Researcher: This site on PBS lyase mixes greasy leucines with arginines and glutamates, so a binder has to cover a nonpolar surface while accommodating both charges. We start from an antibody Fv.

Target: MNILDRQSDSEKLQHLSDFHPYKPMRPSERLRYLLELRHFLSDWTIACCFHLARQEQWSLTAEQILASLRSPTGFVREAVLAYLRVASPRTLRELLPLLRNDPDRLVATQVTQLMAELGLNSQPRRAV

Starting design: VH: QVQLQQSGAELVRPGTSVKISCKASGYTSDDDSFGWVKQRPGHGLEWIGDIYPENGKTNYNEKFKGKATLTADTSSSTAYMQLSSLTSEDSAVYFCATGLLFLDYWGQGTTLTVSS VL: DIQMTQSSSSFSVSLGDRTTITCKASEDVGFFYAWFQQKPGNAPRLLISGANKLRTGVPSRFSGSGSGKDYTLSITSLQTEDVATYYCQQNKSYPYTFGGGTKLEIK

Here is the predicted structure of the unmutated complex.
């Protein structure tokens, strides 16, 4: 069981580095590198990477974001959306409508709330 | 508005390599990928792969792995595709295109003719 | 791989008529699909992106819809400039795939 949400930032990053200690890297670089290996990671670990990046305000690449937004697992998609809300409003605006009818109820609720916050309502505009 | 300008037509012999360029202008976002598409008569459009210049990550259609090599130079806003070990099956028009997830902007295409 | 199948390779349609081009995916791709228009000698042009979003500069007579594995492009008042080949594409998962294309001709 991953404990990243309960640990200090240094402890969270040390925990992640224990999986892939190729060479000395800054914590943000280690997190990005870990996500390059994401198909070997559990969904929970992937979500933790996005939560940590959100908390620390570390940037992730568009490729890493898109790859995880396509996850079949709802809590991974939820973590990506939470990250984007803080880190990349432009990307959020483009991608958020793709998840409007998301089959995961928590994701669907999150999408509805975020679309309202951003003024991206799906309702047709009324004639003025 | 983004414009993509591709390198010119190529006439080459089998067994050689070619490198096609795709230069973006008029847009400054580094988040977008460059995708590459092959078009032959009777085969429609085939997605070859893409590259994210931000981190250099490439994704290839397995059919083109070992055939195509995608690179990018962020300083010049230029993407490249190298095609190796050319055969007549590689004769086609090759397009580059760019966008975050959807291919919003397309180059004019590069015609490659491989003949003996 | 997800296959995208356009069962009709060509149509002949009268000016001003409504026409529908269909695309069937081998699995449900949700909103992760697009429609492209290609005229002879030109690159493809993105018409409809995910969530059936009409792209900037595309006439409002074009629209997209989808249900289950079936996706459609509709043109409600066919114009001469709509003569082209139309491709669907999925971008839900790699490799991205295109349909075989549907050529639209005017009688």
């Amino acid at each position: 069981m991953n404990i990243l949400d309960r640990q200090s930032d240094s402890e969270k990053l040390q925990h992640l580095s224990d999986f892939h200690p190729y060479k000395p890297m800054r914590p943000s670089e280690r997190l990005r590198y870990l996500l390059e290996l994401r198909h070997f990671l559990s969904d929970w670990t992937i979500a933790c990477c996005f939560h940590l990046a959100r908390q620390e305000q570390w940037s992730l690449t568009a490729e890493q974001i898109l790859a995880s937004l396509r996850s079949p697992t709802g809590f991974v998609r939820e973590a990506v959306l939470a990250y984007l809300r803080v880190a990349s409003p432009r990307t959020l605006r483009e991608l958020l409508p793709l998840l409007r009818n998301d089959p995961d109820r928590l994701v669907a609720t999150q999408v509805t709330q975020l679309m309202a916050e951003l003024g991206l309502n799906s309702q047709p505009r009324r004639a003025v | 508005q983004v414009q993509l300008q591709q390198s010119g037509a190529e006439l080459v012999r089998p067994g050689t390599s070619v490198k096609i360029s795709c230069k973006a202008s008029g847009y400054t976002s580094d988040d977008d990928s460059f995708g590459w598409v092959k078009q032959r008569p009777g085969h429609g459009l085939e997605w070859i792969g893409d590259i994210y210049p931000e981190n250099g990550k490439t994704n290839y259609n397995e059919k083109f792995k070992g055939k195509a090599t995608l690179t990018a130079d962020t300083s010049s806003s230029t993407a490249y595709m190298q095609l190796s070990s050319l055969t007549s099956e590689d004769s086609a028009v090759y397009f580059c295109a760019t966008g975050l997830l959807f291919l919003d902007y397309w180059g004019q295409g590069t015609t490659l003719t491989v003949s003996s | 791989d997800i296959q995208m199948t356009q069962s009709s390779s060509s149509f002949s349609v009268s000016l001003g008529d409504r026409t529908t081009i269909t695309c069937k995916a081998s699995e449900d791709v949700g909103f992760f699909y697009a429609w492209f228009q290609q005229k002879p000698g030109n690159a493809p042009r993105l018409l409809i992106s995910g969530a059936n979003k009409l792209r900037t500069g595309v006439p409002s007579r074009f629209s997209g819809s989808g249900s289950g594995k079936d996706y459609t492009l509709s043109i409600t008042s066919l114009q001469t400039e709509d003569v082209a080949t139309y491709y669907c594409q999925q971008n839900k998962s790699y490799p991205y795939t295109f349909g075989g294309g549907t050529k639209l001709e005017i009688k």

Modeller: The structures are computed rather than measured, as is every verdict on whether binding rises, falls or holds. Numbering runs sequentially along each chain. Residues marked heavy or light are the antibody's, and all others are the target's.

Researcher: The first round is light Phe32Trp, in CDR-L1, where the phenylalanine rests against Leu98 and Leu99. Would it improve our design?

Modeller: No, the prediction is a setback. No reliable pose emerges, perhaps because the larger ring fits poorly.

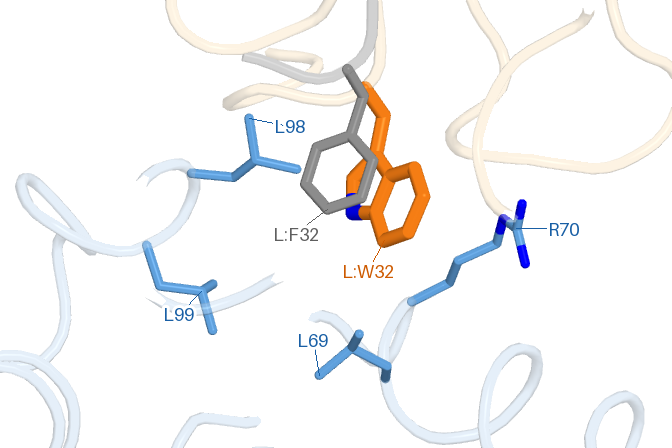
Light Phe32Trp near Leu98 and Leu99, with old side chains gray, new ones orange and target residues blue. The close-ups each come from a single predicted structure, whose polar contacts are dashed; the description keeps to bonds found in a majority of the models.

Researcher: Heavy Glu54 in CDR-H2 touches Thr61 and hydrogen-bonds to Ala62's backbone. Heavy Leu100 in CDR-H3 lies against Thr91, Glu94 and Leu95. What would you expect from Glu54Leu with Leu100Gly?

Modeller: Probably much weaker binding, and the pose is uncertain. Losing either the hydrogen bond or the leucine's bulk could be responsible.

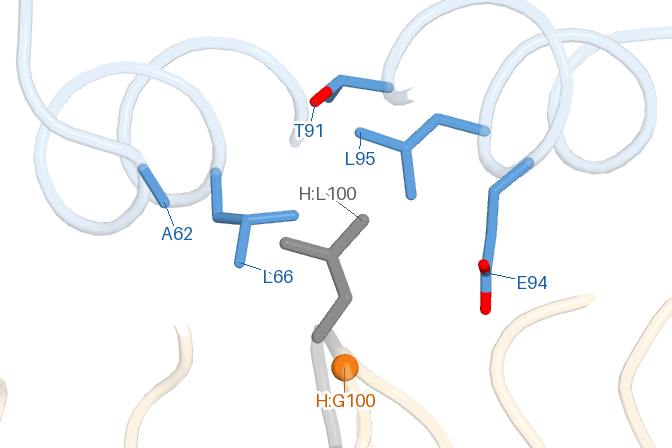
Heavy Leu100Gly laid onto the earlier pose, near Thr91, Glu94 and Leu95.

Researcher: Light Asn52 in CDR-L2 has no stable contact. Does Asn52Asp reduce the hold?

Modeller: Yes, the predicted hold is reduced. Without a dependable pose, the contacts offer no explanation.

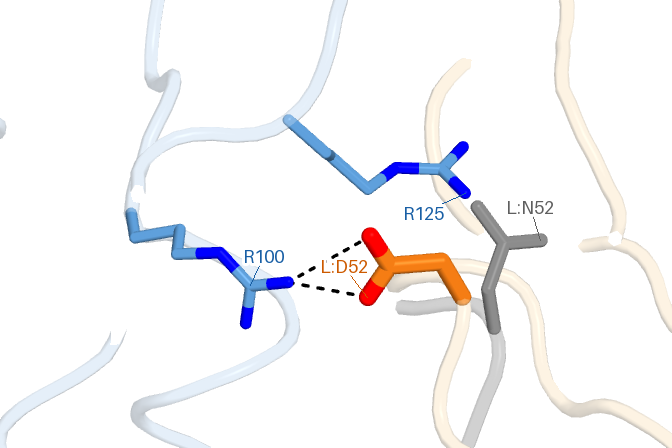
Light Asn52Asp with Arg100 and Arg125.

Researcher: Light Gly50, in the same loop, grazes Leu98. Is Gly50Asn beneficial?

Modeller: No, it is predicted to be very detrimental. The complex has no clear arrangement, and there may be no room for a side chain here.

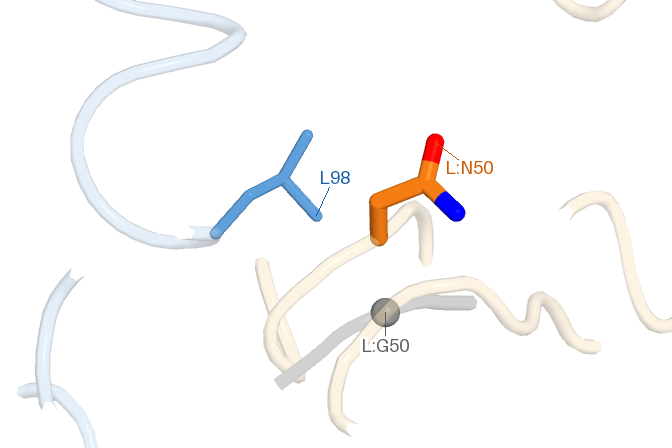
Light Gly50Asn beside Leu98.

Researcher: Heavy Tyr27 in CDR-H1 makes no lasting contact, while light Phe31 in CDR-L1 touches Leu98 and Asn101. Is heavy Tyr27His with light Phe31Tyr an upgrade?

Modeller: Yes, a predicted upgrade, and both changes stay. The histidine has no steady partner either, and the new tyrosine still meets Leu98. These contacts neither explain the gain nor show which change earns it.

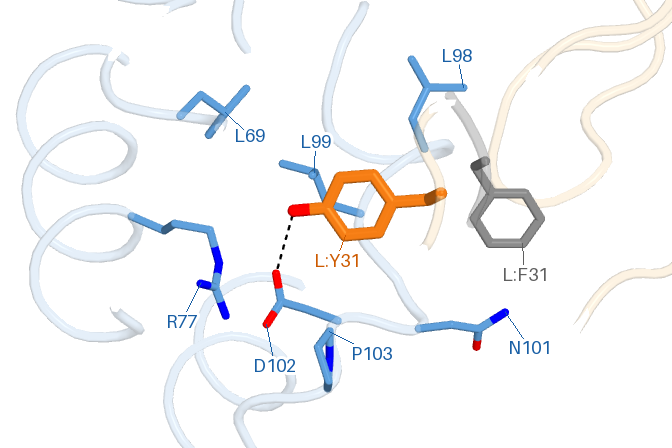
Light Phe31Tyr with Leu98, Leu99 and Asn101.

Researcher: Heavy Asp31 in CDR-H1 sits against Ala62. Would Asp31Thr improve on the best design so far?

Modeller: No, a large predicted setback, with no trustworthy pose. The carboxylate may matter here, or the branched threonine may fit badly.

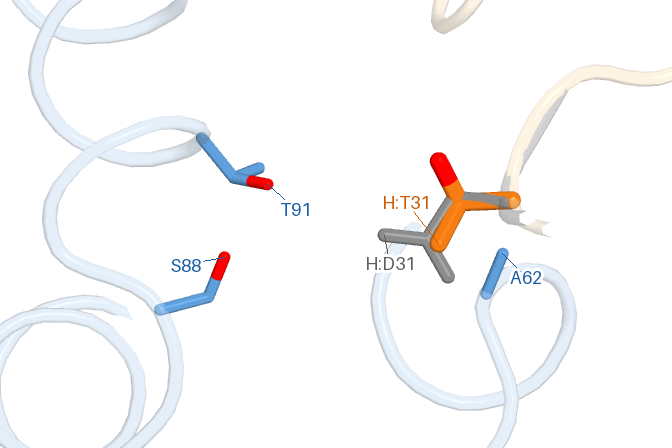
Heavy Asp31Thr near Ala62, Ser88 and Thr91.

Researcher: What about heavy Asp31Glu, at that same Ala62 contact, together with heavy Tyr52Trp? The CDR-H2 tyrosine leans on Glu63 and Leu66.

Modeller: The pair probably strengthens binding and is carried forward. The glutamate hydrogen-bonds to Ser88 and Thr91, and the tryptophan covers Ala62, Glu63 and Leu66. Longer reach and a broader ring could each help, but their effects cannot be separated.

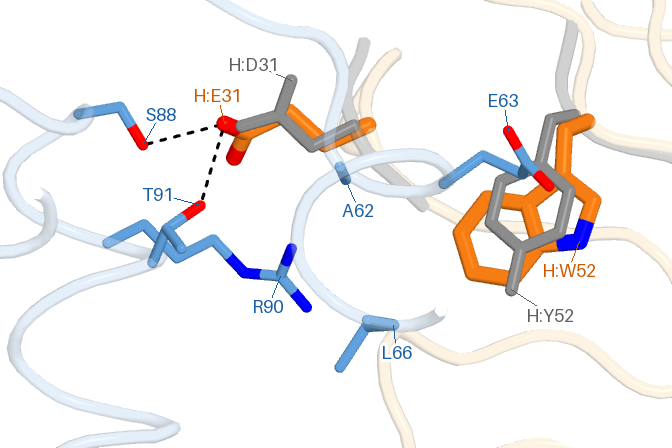
Heavy Tyr52Trp and Asp31Glu with Ala62, Glu63, Leu66, Ser88 and Thr91.

Researcher: Light Ala51 in CDR-L2 now has no regular contact. Does Ala51Phe loosen the hold?

Modeller: Yes, the modelled hold is looser. The ring only brushes Arg100 and Asn101, though heavy Leu101 gains contact with Leu98. The added bulk seems to find little to bury itself against.

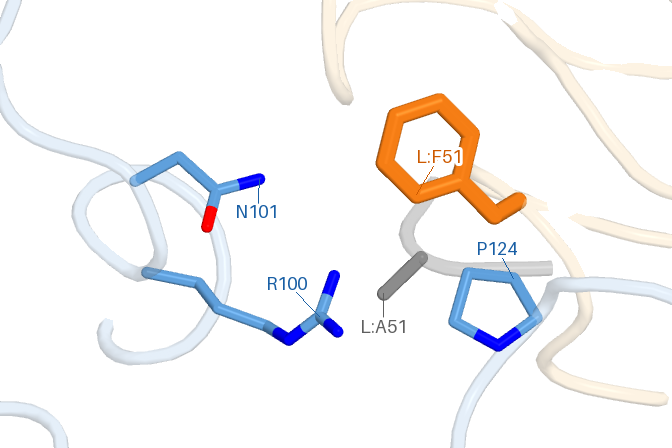
Light Ala51Phe near Arg100 and Asn101, with the old binder laid onto the new pose.

Researcher: Heavy Glu31 bonds to Ser88 and Thr91, and heavy Lys57 in CDR-H2 lies against Glu63. Is Glu31Asp with Lys57Leu beneficial?

Modeller: No, it is predicted to be strongly detrimental, leaving the pose unresolved. Aspartate may fall short of those hydroxyls, and leucine removes a positive charge beside an acid. Either could contribute.

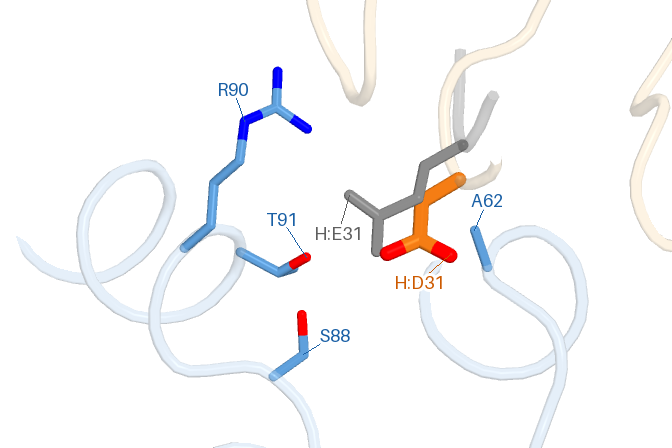
Heavy Glu31Asp with Ser88 and Thr91.

Researcher: Heavy Ser29 in CDR-H1 hydrogen-bonds to Arg90, and heavy Leu101 in CDR-H3 touches Leu66. Is Ser29Phe with Leu101Val an upgrade?

Modeller: No, it is a sideways move in the predictions, and neither is kept. The phenylalanine finds no steady partner, while valine meets Leu66 and Leu98. Both may be tolerated, or their effects may cancel.

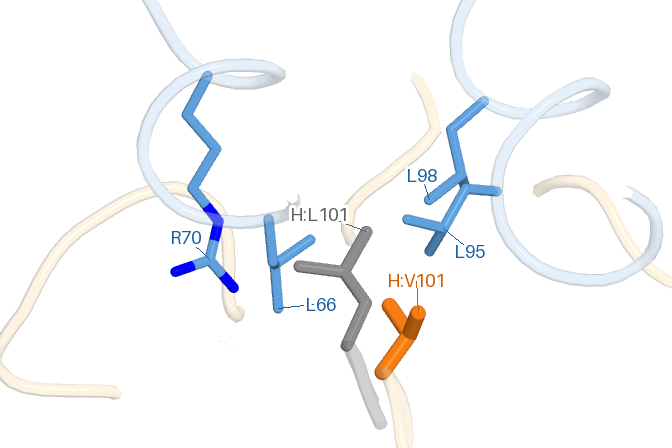
Heavy Leu101Val with Leu66 and Leu98.

Researcher: Light Lys53 in CDR-L2 has no persistent contact. Would Lys53Arg improve on the best design so far?

Modeller: Yes, a predicted improvement, so it stays. Arginine forms a salt bridge with Glu94, hydrogen-bonds to Arg93's backbone and rests on Pro97. The backbone of light Lys92 also gains a bond to Arg70. The charge is unchanged, so the likely advantage is a guanidinium group that can engage several partners at once.

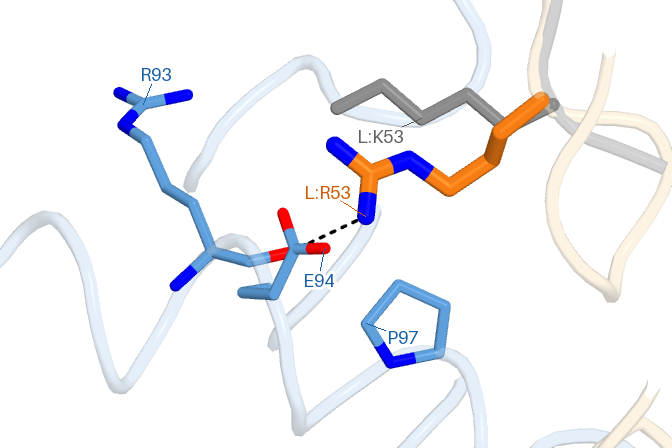
Light Lys53Arg with Arg93, Glu94 and Pro97, the old binder laid onto the new pose.

Researcher: Heavy Gly99 in CDR-H3 skims Arg90. Light Tyr96 in CDR-L3 lies against Arg70 and hydrogen-bonds to it. What should heavy Gly99Ala with light Tyr96Phe do?

Modeller: Probably weaken binding greatly. Phenylalanine still touches Arg70 but loses the bond, and alanine has no stable contact. The pose moves, breaking heavy Asp32's salt bridge with Arg90. The missing hydroxyl or the added methyl could be the cause.

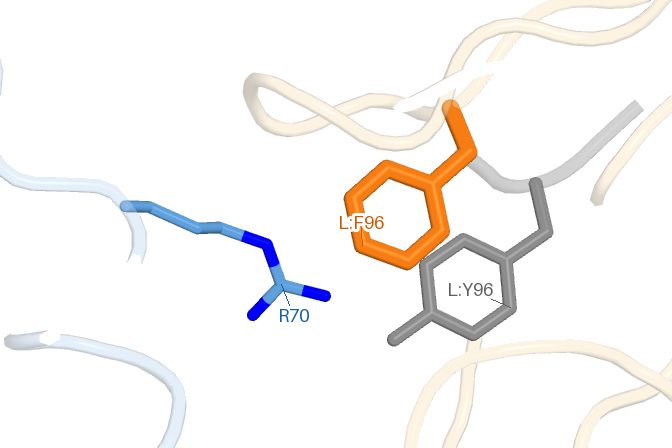
Light Tyr96Phe beside Arg70.

Researcher: Light Phe32 now contacts Arg70 and Leu98. Does Phe32Trp reduce the hold in this background?

Modeller: Yes, the predicted hold falls sharply. Tryptophan meets Leu69 and Arg70, the binder shifts, and heavy Leu100 leaves Glu94 and Leu95. Both attempts suggest that the ring is too large.

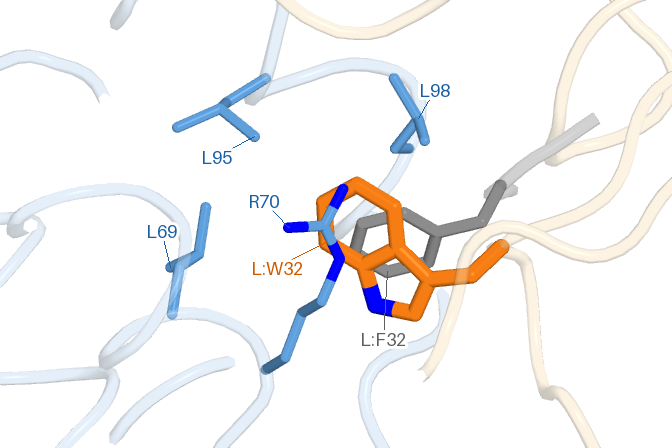
Light Phe32Trp with Leu69, Arg70, Leu95 and Leu98.

Researcher: Is light Tyr96Arg beneficial on its own, replacing the ring that touches and bonds to Arg70?

Modeller: No, it is computed to be detrimental. It puts a positive charge beside Arg70 in place of a hydrogen bond, which probably repels. Light Arg53 also loses its bond to Arg93's backbone.

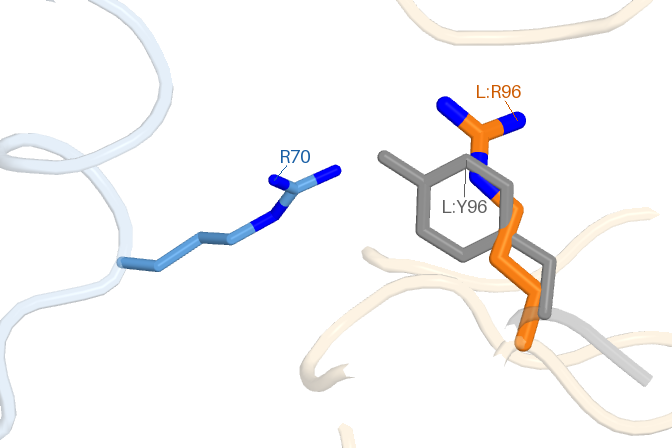
Light Tyr96Arg beside Arg70.

Researcher: Heavy Asp32 in CDR-H1 forms the salt bridge with Arg90. Is Asp32Tyr an upgrade?

Modeller: No, a major predicted downgrade. Tyrosine only grazes Glu94, and as the pose shifts, heavy Leu100 loses Thr91 and heavy Leu101 loses Leu66. The salt bridge probably helps position the heavy chain.

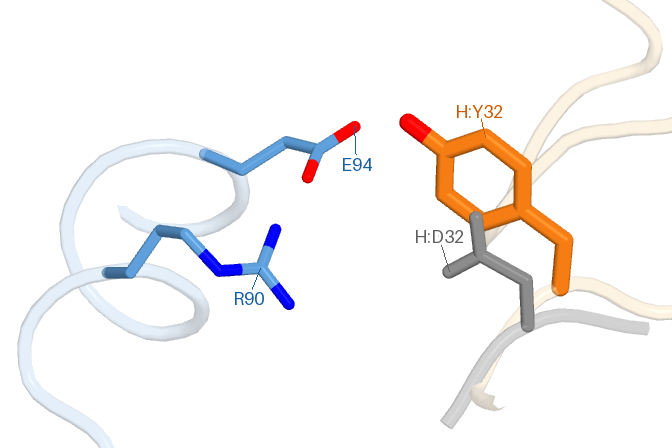
Heavy Asp32Tyr with Arg90 and Glu94.

Researcher: Light Asn52 still lacks a steady contact. Would Asn52Asp improve on the best design so far?

Modeller: Yes, this time the prediction is an improvement, and it is kept. Aspartate forms a salt bridge with Arg100, although light Tyr96 no longer lies against Arg70. The same change hurt the starting design, so the intervening changes, perhaps neighbouring light Arg53, may place the loop where the charge is useful.

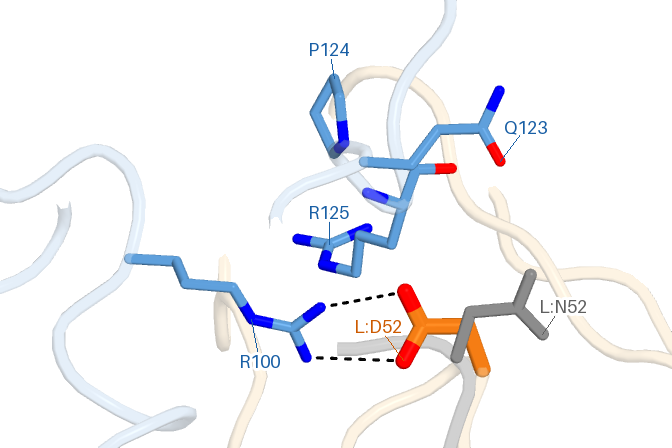
Light Asn52Asp with Arg100 and Arg125.

Researcher: Heavy Lys57 remains against Glu63. What would you expect from Lys57Glu?

Modeller: Probably far weaker binding. The new acid sits against Glu63 and likely repels it. Hydrogen bonds from heavy Glu31 to Ser88 and from heavy Asn55 to Glu36 also disappear.

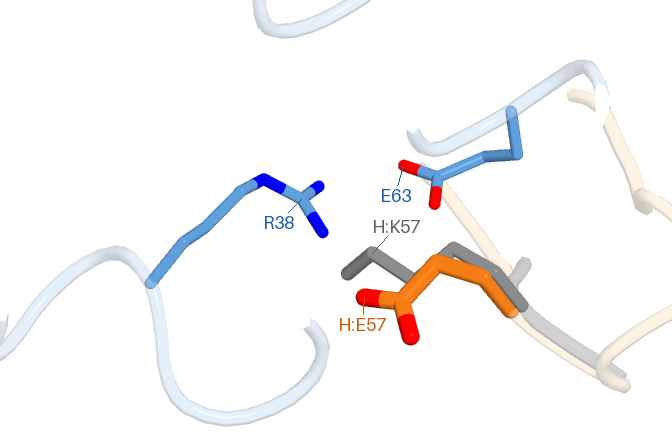
Heavy Lys57Glu with Arg38 and Glu63.

Researcher: Which design is best overall?

Modeller: The one carrying heavy Tyr27His, Asp31Glu and Tyr52Trp with light Phe31Tyr, Asn52Asp and Lys53Arg. Its predicted binding is far better than the start's, and its interface is modelled with confidence.

Final design: VH: QVQLQQSGAELVRPGTSVKISCKASGHTSDEDSFGWVKQRPGHGLEWIGDIWPENGKTNYNEKFKGKATLTADTSSSTAYMQLSSLTSEDSAVYFCATGLLFLDYWGQGTTLTVSS VL: DIQMTQSSSSFSVSLGDRTTITCKASEDVGYFYAWFQQKPGNAPRLLISGADRLRTGVPSRFSGSGSGKDYTLSITSLQTEDVATYYCQQNKSYPYTFGGGTKLEIK

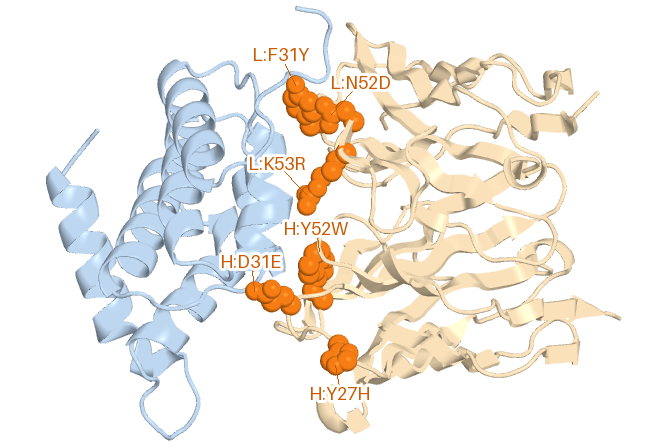
The whole final complex, with the target pale blue, the binder pale orange and side chains that differ from the start as orange spheres.

Researcher: What does this target want from a binder?

Modeller: The predictions favor a nonpolar core surrounded by matched charges. Heavy Trp52, Leu100, Leu101 and Phe102, with light Tyr31 and Phe32, cover the patch around Leu66, Leu95 and Leu98. Around it, they favor acids at heavy 32 for Arg90 and at light 52 for Arg100, the latter only in the later background. Arginine suits light 53 opposite Glu94, and lysine suits heavy 57 beside Glu63. Heavy Glu31 supplies hydrogen bonds to Ser88 and Thr91, and light Tyr96 one to Arg70, though their separate contributions are less certain.

They disfavor extra bulk at light 32, 50 and 51, giving up the Arg90 salt bridge, and placing a positive charge beside Arg70 or an acid beside Glu63.